# Design review: a nanobody against an archaeal HTH hxlR-type domain protein

The target is an HTH hxlR-type domain-containing protein from Euryarchaeota archaeon.

Target sequence: MDNLSTEVCDPRYGEVDNILEQLTKSKALHILMILDRSNRPVRFSELKDILDAPSTTVSRRLKELEDCDLIQREKDDEGRLTLYGPTEDTESLSPIMELLFDWVSVRFERNGE

Starting nanobody, with both chains numbered sequentially: QVQLVESGGGLVQAGGSLRLSCAASGSIDDLVLMGWYRQAPGKQRELVAVISKRGFTAYADSVEGRSTISSDNAKNTVYLQLSSLKPEDTAVYYCNAKVLDVLRGFGTERYWGQGTQVTVSS

Predicted complex (target, then binder):
């Protein structure tokens, strides 16, 4: 698990290809948007509830995103709960994610909704 | 909560022009789309035009080529310029704003203005 997952973001693979492969996986962008929009680090259970997704999917995506340095773990003040937050790379990606949702929103209205 | 204030409706002769304005206020950080819908008597409400925060637009076929939607993001205001007006354009025009709530399952919420009457006389 550990060694194979680090190869997804290995710089020996093309930089654009690595990011596209990661961002197009199920729930990957959703997780980044949630963390970017939150005012605070977020618990696994909160992410799972917002996403309404299987625990195994959420857990795998979080590990992969962490391996790509797009998210980071931290502990709560008491050192007991694992929390997740964005890295600077995800914060710099925020305008691009917003543009994608702008485009989707207009397309949805055009198609009769 | 988003509040929408509309202006610019009225009575105009066929072939004329009209400019509608809609200003948004309140919790507008998550606003992704603003625009206009219209409803004629006995008809369903229909899209007229929309514009996203970053400038993507869409128009209904019935007004394409005769309308322009634009925005002033500093004032959180959108404008709809209608030209070559026809009696068929007579309707109540509603401003609409859409908010994307990422933290509540990526759901969208819509807010509506009270509507402004546009009447095109023949």
């Amino acid at each position: 698990m550990d060694n194979l997952s680090t190869e997804v973001c290995d710089p020996r693979y093309g930089e654009v290809d690595n990011i596209l492969e990661q961002l197009t996986k199920s729930k990957a962008l959703h997780i980044l948007m949630i963390l970017d929009r939150s005012n605070r680090p977020v618990r696994f259970s909160e992410l799972k509830d917002i996403l309404d997704a299987p625990s195994t999917t959420v857990s795998r995506r979080l590990k992969e995103l962490e391996d790509c340095d797009l998210i980071q773990r931290e502990k709560d003040d008491e050192g007991r709960l694992t929390l997740y937050g964005p890295t600077e790379d995800t914060e710099s990606l925020s305008p691009i994610m917003e543009l994608l949702f702008d485009w989707v929103s207009v397309r949805f209205e055009r198609n009769g909704e | 909560q988003v509040q929408l204030v509309e202006s610019g409706g009225g009575l105009v002769q066929a072939g004329g022009s009209l400019r509608l304005s809609c200003a948004a206020s309140g919790s507008i950080d998550d606003l992704v789309l603003m625009g206009w819908y219209r409803q004629a008597p006995g008809k369903q409400r229909e899209l007229v035009a929309v514009i996203s925060k970053r400038g993507f637009t869409a128009y209904a076929d019935s007004v394409e080529g005769r309308s322009t939607i634009s925005s002033d993001n500093a004032k959180n205001t959108v404008y709809l310029q209608l030209s070559s007006l026809k009696p068929e354009d007579t309707a109540v025009y509603y401003c609409n704003a859409k908010v994307l709530d990422v933290l509540r399952g990526f759901g969208t919420e819509r807010y509506w203005g009270q509507g402004t009457q546009v009447t095109v006389s023949s």

Every structure and binding outcome described here was computed, not measured in a laboratory.

## 1. L33Y and L103M

Given L33Y with L103M, the model expected far weaker binding, so the start remained the running best. In CDR1, L33 had rested against the target's S105, V106 and E109; in CDR3, L103 had sat on its I34 and R37. The variant gave no pose reliable enough to compare. Tyrosine's extra bulk at 33 may have been hard to fit, but the pair was never split.

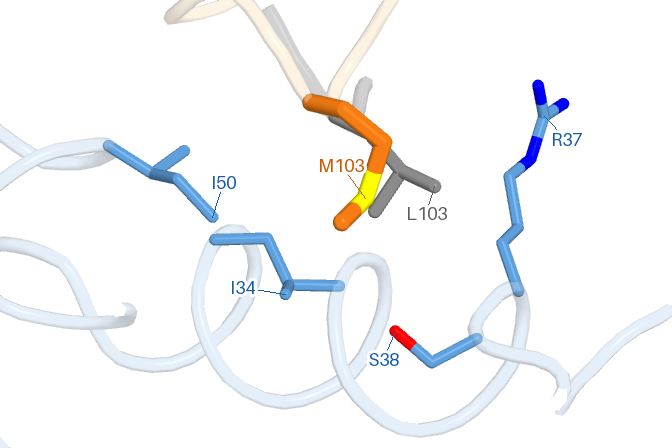
L103M beside the target's I34, R37, S38 and I50, with the old side chain in gray, the new one in orange and the target in blue. The close-ups each come from a single predicted structure, whose polar contacts are dashed; a bond that most other predictions lack is treated as absent in the text.

## 2. K53W and Y59V

In this binder, K53W plus Y59V did not appreciably alter predicted binding, and the running best stood. Both swaps were in CDR2. Residue 53 only grazed the target's D102, as lysine or as tryptophan. Y59 had made a hydrogen bond through its backbone to the target's R110, and V59 held no steady contact. That bond probably contributed little, or its loss was offset.

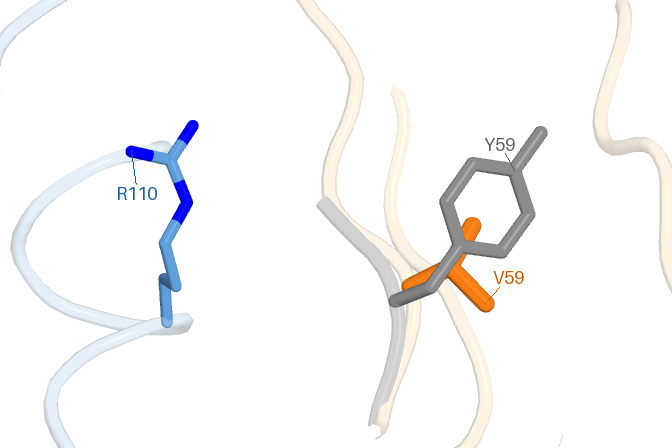
Y59V near the target's R110.

## 3. T57K and F106Y

T57K and F106Y on the binder: predicted binding down vs. the running best, which was kept. At 57, in CDR2, the touch on the target's V106 was marginal before and after. In CDR3, F106 had lain against the target's H30 and I34, while Y106 kept no lasting contact. L100 also lost its hold on F101, though V102 gained a backbone hydrogen bond to H30. Tyrosine's added hydroxyl may suit this partly greasy spot less well than a plain ring.

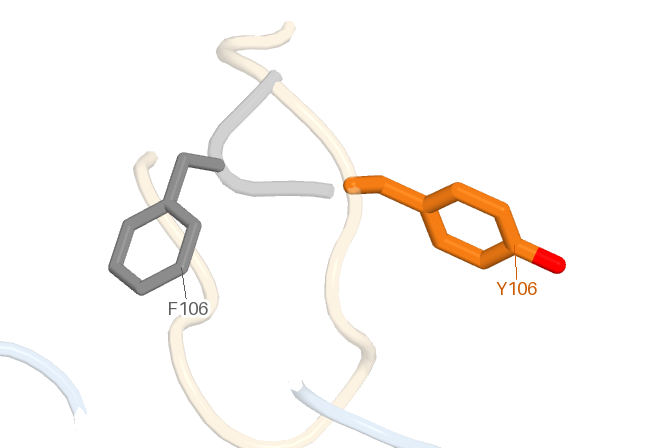
F106Y, with the old binder laid onto the new pose; no target residue is close enough to be drawn.

## 4. L33V and L100I

L33V and L100I in the binder, when compared with the running best, produced tighter predicted binding and became the new running best. V33 kept only the S105 part of leucine's contact with the target, and I100 still sat on F101. Nearby, V32 came to rest on F101 too, and the K98 side chain gained a hydrogen bond to the backbone of S105. The smaller residue at 33 may have let the loops settle closer, though the two swaps came as a pair.

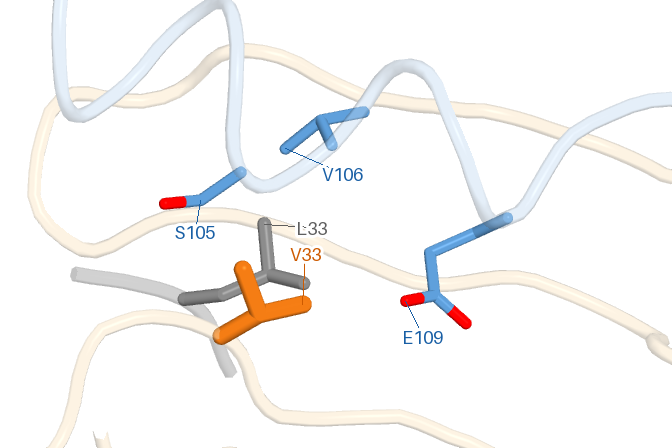
L33V beside the target's S105, V106 and E109.

## 5. S52D and L103R

Given S52D and L103R, the variant was expected to fall far short of the running best in binding the target, and it was dropped. S52, in CDR2, had hydrogen-bonded to the target's D102 and lain against it; L103 had covered I34 and R37. No dependable pose emerged. Each swap would bring a charge towards a like charge, aspartate near D102 and arginine near R37, so repulsion is a reasonable suspicion.

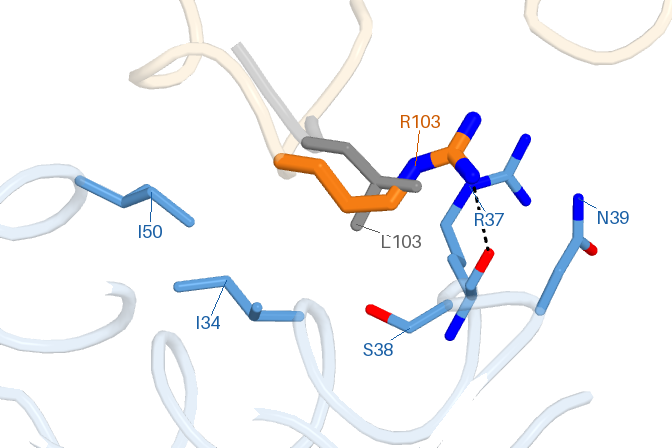
L103R beside the target's I34, R37, S38, N39 and I50.

## 6. F56I and V102I

Entry note: the variant with F56I and V102I was predicted to bind the target about as tightly as the running best, which did not change. I56, in CDR2, kept the target's D102, W103 and V106 but let go of L99. I102, in CDR3, kept M33, R37 and F101 but not I34. L103 lost its contact with R37, and the binder's R54 came close to that same like-charged residue. Isoleucine probably preserved enough greasy surface at both places.

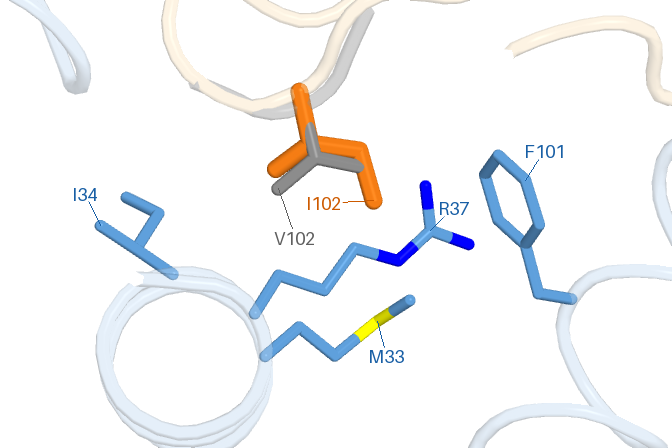
V102I beside the target's M33, I34, R37 and F101.

## 7. F56I and A58K

Given F56I and A58K, the model expected improved binding, and this pair was carried forward. I56 kept all of phenylalanine's neighbors: L99, D102, W103 and V106. A58, also in CDR2, had rested on the target's R110; K58 instead lay along V106 and E109, and its side chain hydrogen-bonded to the backbone of R107 and E109. The framework moved in as well, with Y37 reaching E113 and Q44 and R45 reaching G112. F56I had been neutral beside V102I, which hints that the long, polar lysine mattered more, without proving it.

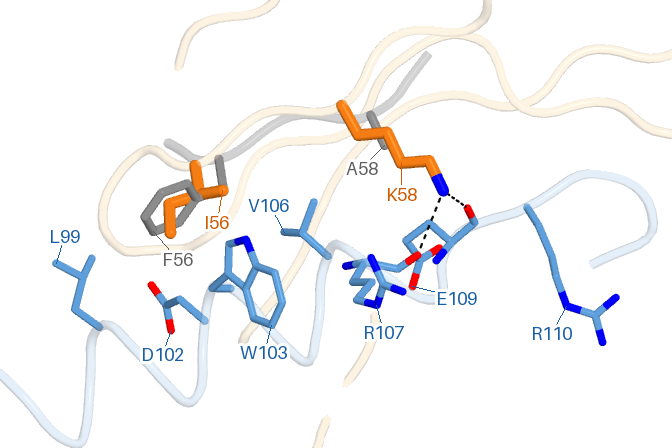
F56I and A58K beside the target's L99, D102, W103, V106, R107, E109 and R110.

## 8. V102I and L103V

In this binder, V102I with L103V reduced predicted binding, and the running best stayed. V102 had covered the target's M33, I34, R37 and F101; I102 kept only M33 and R37. L103 had sat on I34, whereas V103 leaned on R37, so both residues left I34. Since V102I had been neutral in other company, the shorter side chain at 103 is the likelier cause.

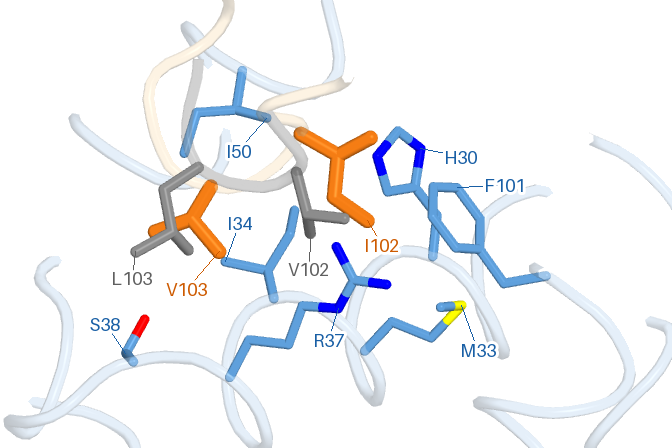
V102I and L103V beside the target's H30, M33, I34, R37, S38, I50 and F101.

## 9. G105E and R110M

G105E and R110M on the binder: predicted binding far down vs. the running best, which was retained. In CDR3, G105 had just brushed the target's I50, while R110 had formed salt bridges with E109 and E113 and lain against E113. The variant's pose could not be trusted. Methionine carries no charge to replace those salt bridges, a plausible part of the loss, though G105E may share the blame.

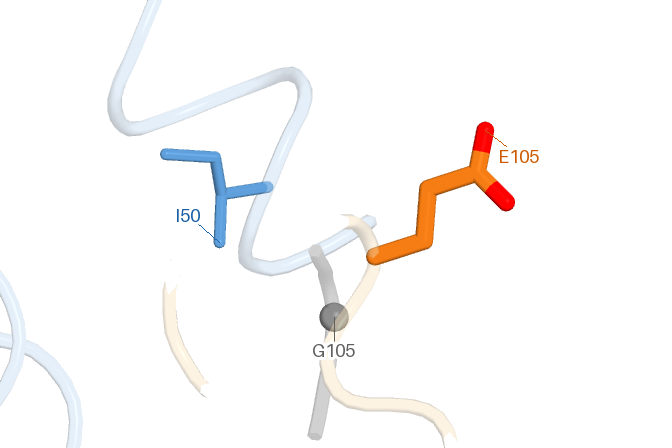
G105E near the target's I50.

## 10. V33L and I100L

V33L and I100L in the binder, when compared with the running best, produced looser predicted binding, so valine and isoleucine stayed. The swapped residues themselves kept their contacts: 33 with the target's S105, V106 and E109, and 100 with F101. Around them, V32 left F101, Y37 left E113 and Q44 left G112, while Y37 gained a side-chain hydrogen bond to the backbone of R110 and F106 met M33. Leucine's different shape may have shifted the surrounding fit.

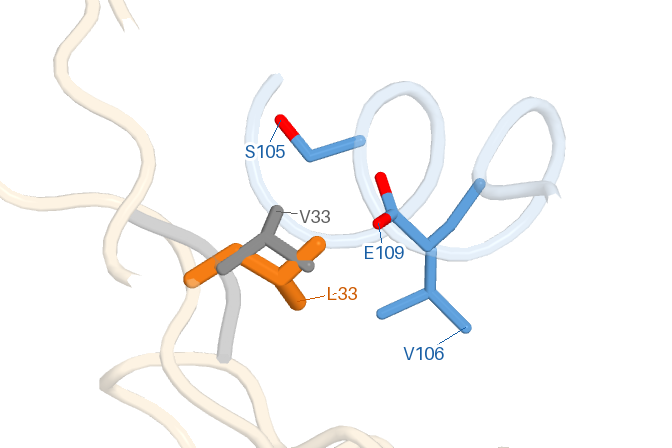
V33L beside the target's S105, V106 and E109.

## 11. I28T and V32A

Given I28T and V32A, the variant was expected to surpass the running best in binding the target, and it took that place. Both swaps were in CDR1. Residue 28 had no steady target contact in either form, and A32 still touched F101. Elsewhere, F106 lost I34, and the binder's R54 again sat near the like-charged R37. These contacts do not explain the gain.

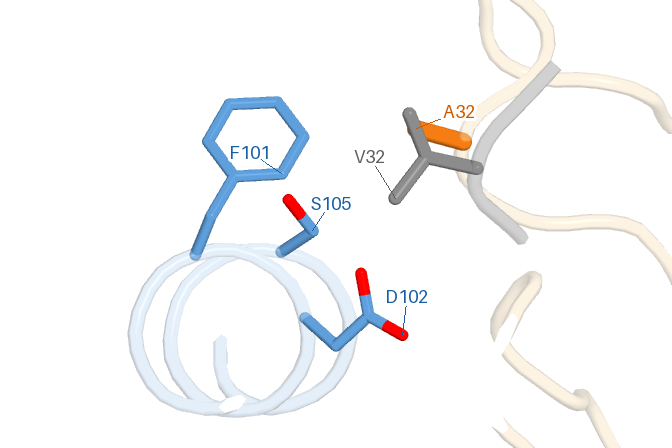
V32A beside the target's F101, D102 and S105.

## 12. K53P and V99T

Entry note: the variant with K53P and V99T was predicted to bind the target about as tightly as the running best, which held. P53 skimmed D102 much as lysine had, and residue 99, in CDR3, had no steady target contact as valine or threonine. A32 lost F101 and I56 lost W103, while F106 regained I34. With both sites at the margins, little effect is unsurprising.

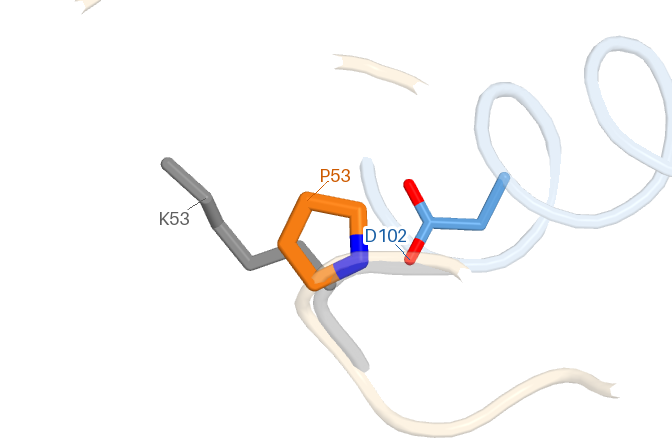
K53P near the target's D102.

## 13. R54S and G105L

Given R54S and G105L, the model expected greatly diminished binding, and the running best was unchanged. In CDR2, R54 had formed salt bridges with the target's E98 and D102. S54 kept the backbone hydrogen bond to D102 and added another hydrogen bond to it, but could carry no charge. L105 gained contact with the target's I50, L51 and D52. The lost salt bridges probably outweighed that new surface, though the pair leaves room for doubt.

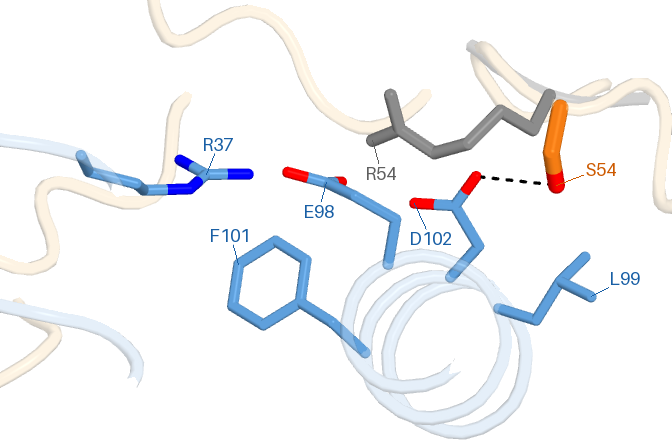
R54S beside the target's R37, E98, L99, F101 and D102.

## 14. K53R and V102I

In this binder, K53R plus V102I did not noticeably alter predicted binding, and the running best stood. R53 had the same fleeting touch on D102 as lysine. I102 kept M33, R37 and F101 but gave up I34, while L103 picked up the target's S38. Both swaps preserved the character of the side chain, charged at 53 and greasy at 102, which fits the flat result.

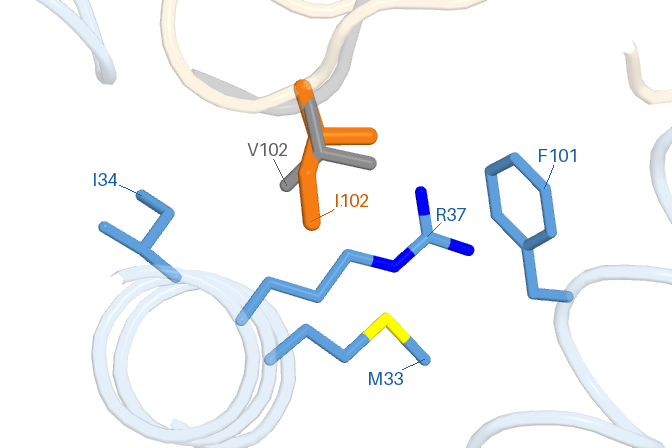
V102I beside the target's M33, I34, R37 and F101.

## 15. L103M and R110K

L103M and R110K on the binder: predicted binding down vs. the running best, which was kept. M103 stayed on I34 and added R37 and S38. K110 held the salt bridge to E113 but lost the one to E109, along with its packing against E113. The thinner charge pairing at 110 may outweigh the extra contacts at 103.

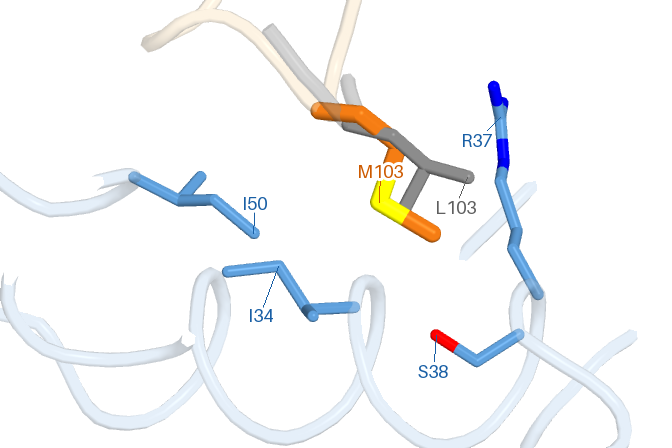
L103M beside the target's I34, R37, S38 and I50.

## 16. V33A and S52R

V33A and S52R in the binder, when compared with the running best, produced far looser predicted binding, so neither was kept. V33 had filled space against the target's S105, V106 and E109, and S52 had hydrogen-bonded to D102. No credible pose was found. Arginine's charge could in principle suit D102, so its bulk may be the difficulty, but the contacts cannot settle it.

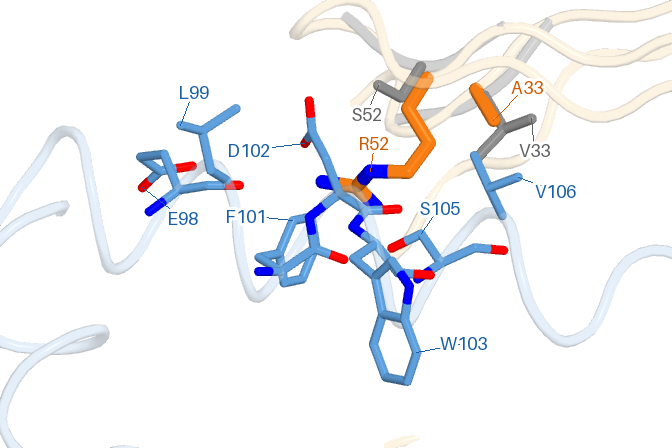
S52R and V33A, with the variant laid onto the earlier design's pose, near the target's E98, L99, F101, D102, W103, S105 and V106.

## 17. V33L and G55F

Given V33L and G55F, the variant was expected to fall short of the running best in binding the target, and it was set aside. L33 again kept S105, V106 and E109. F55, in CDR2, lost even glycine's faint touch on D102. The framework shifted: Y37 exchanged E113 for N111 and G112, W112 met G112, R45 lost its backbone bond to G112, and L47 left E109. V33L had now lost ground with two different partners, which makes leucine a poorer prospect here.

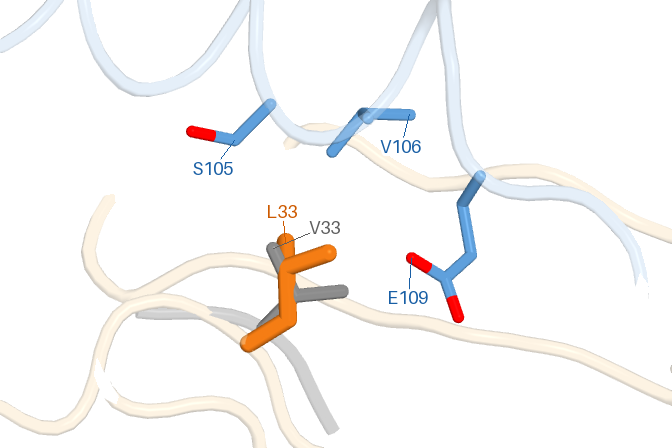
V33L beside the target's S105, V106 and E109.

## 18. V50A and T57Q

Entry note: the variant with V50A and T57Q was predicted to bind the target about as tightly as the running best, which remained in place. Both swaps were in CDR2. A50 still rested on the target's E109, and Q57 stayed at the edge of V106. Neither contact appears to depend much on side-chain size.

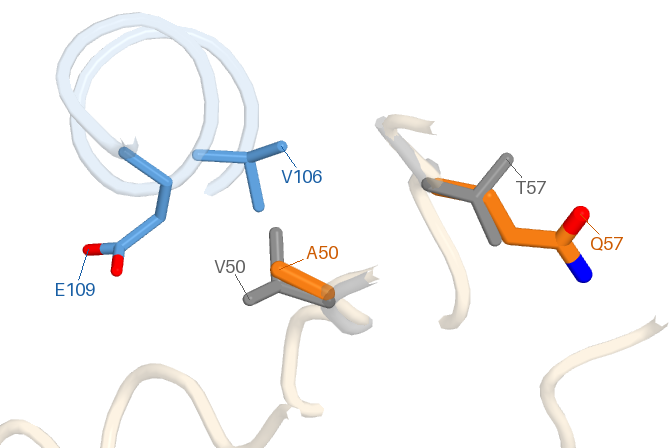
V50A and T57Q beside the target's V106 and E109.

## The overall best design

The overall best was the design from trial 11, carrying I28T, V32A, L33V, F56I, A58K and L100I. It was predicted to bind far better than the start, with moderate confidence in its modelled interface.

Final sequence: QVQLVESGGGLVQAGGSLRLSCAASGSTDDLAVMGWYRQAPGKQRELVAVISKRGITKYADSVEGRSTISSDNAKNTVYLQLSSLKPEDTAVYYCNAKVIDVLRGFGTERYWGQGTQVTVSS

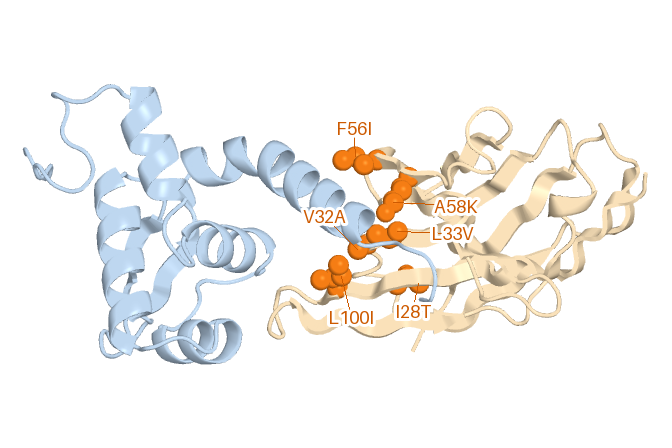
The whole final complex, with the target in pale blue, the binder in pale orange and the side chains that differ from the start as orange spheres.

## What this target wants from a binder

The predictions favor a greasy core with well-placed charges around it. At 33, they favor valine against S105, V106 and E109; leucine lost ground twice, and tyrosine and alanine appeared only in pairs that fared far worse. Isoleucine at 100 suits F101, though it was only ever tested together with residue 33. At 102, valine and isoleucine look interchangeable over M33, R37 and F101. Leucine is the safest choice at 103, since methionine, arginine and valine all came in losing pairs, and phenylalanine is preferred to tyrosine at 106.

Around that core, the target's acidic residues favor arginine at 54, facing E98 and D102, and at 110, facing E109 and E113. Lysine at 58 is promising for its reach to the backbone of R107 and E109. Serine at 52 suits D102; both charged replacements came in pairs that fared far worse. Isoleucine works at 56.

The predictions advise against filling glycine 105, and against putting negative charge near D102 or positive charge near R37 without a compensating partner. Positions 50 and 53 tolerated change and offer room for other aims. Because swaps came in pairs, testing A58K, V32A and L33V singly would be the most useful next step.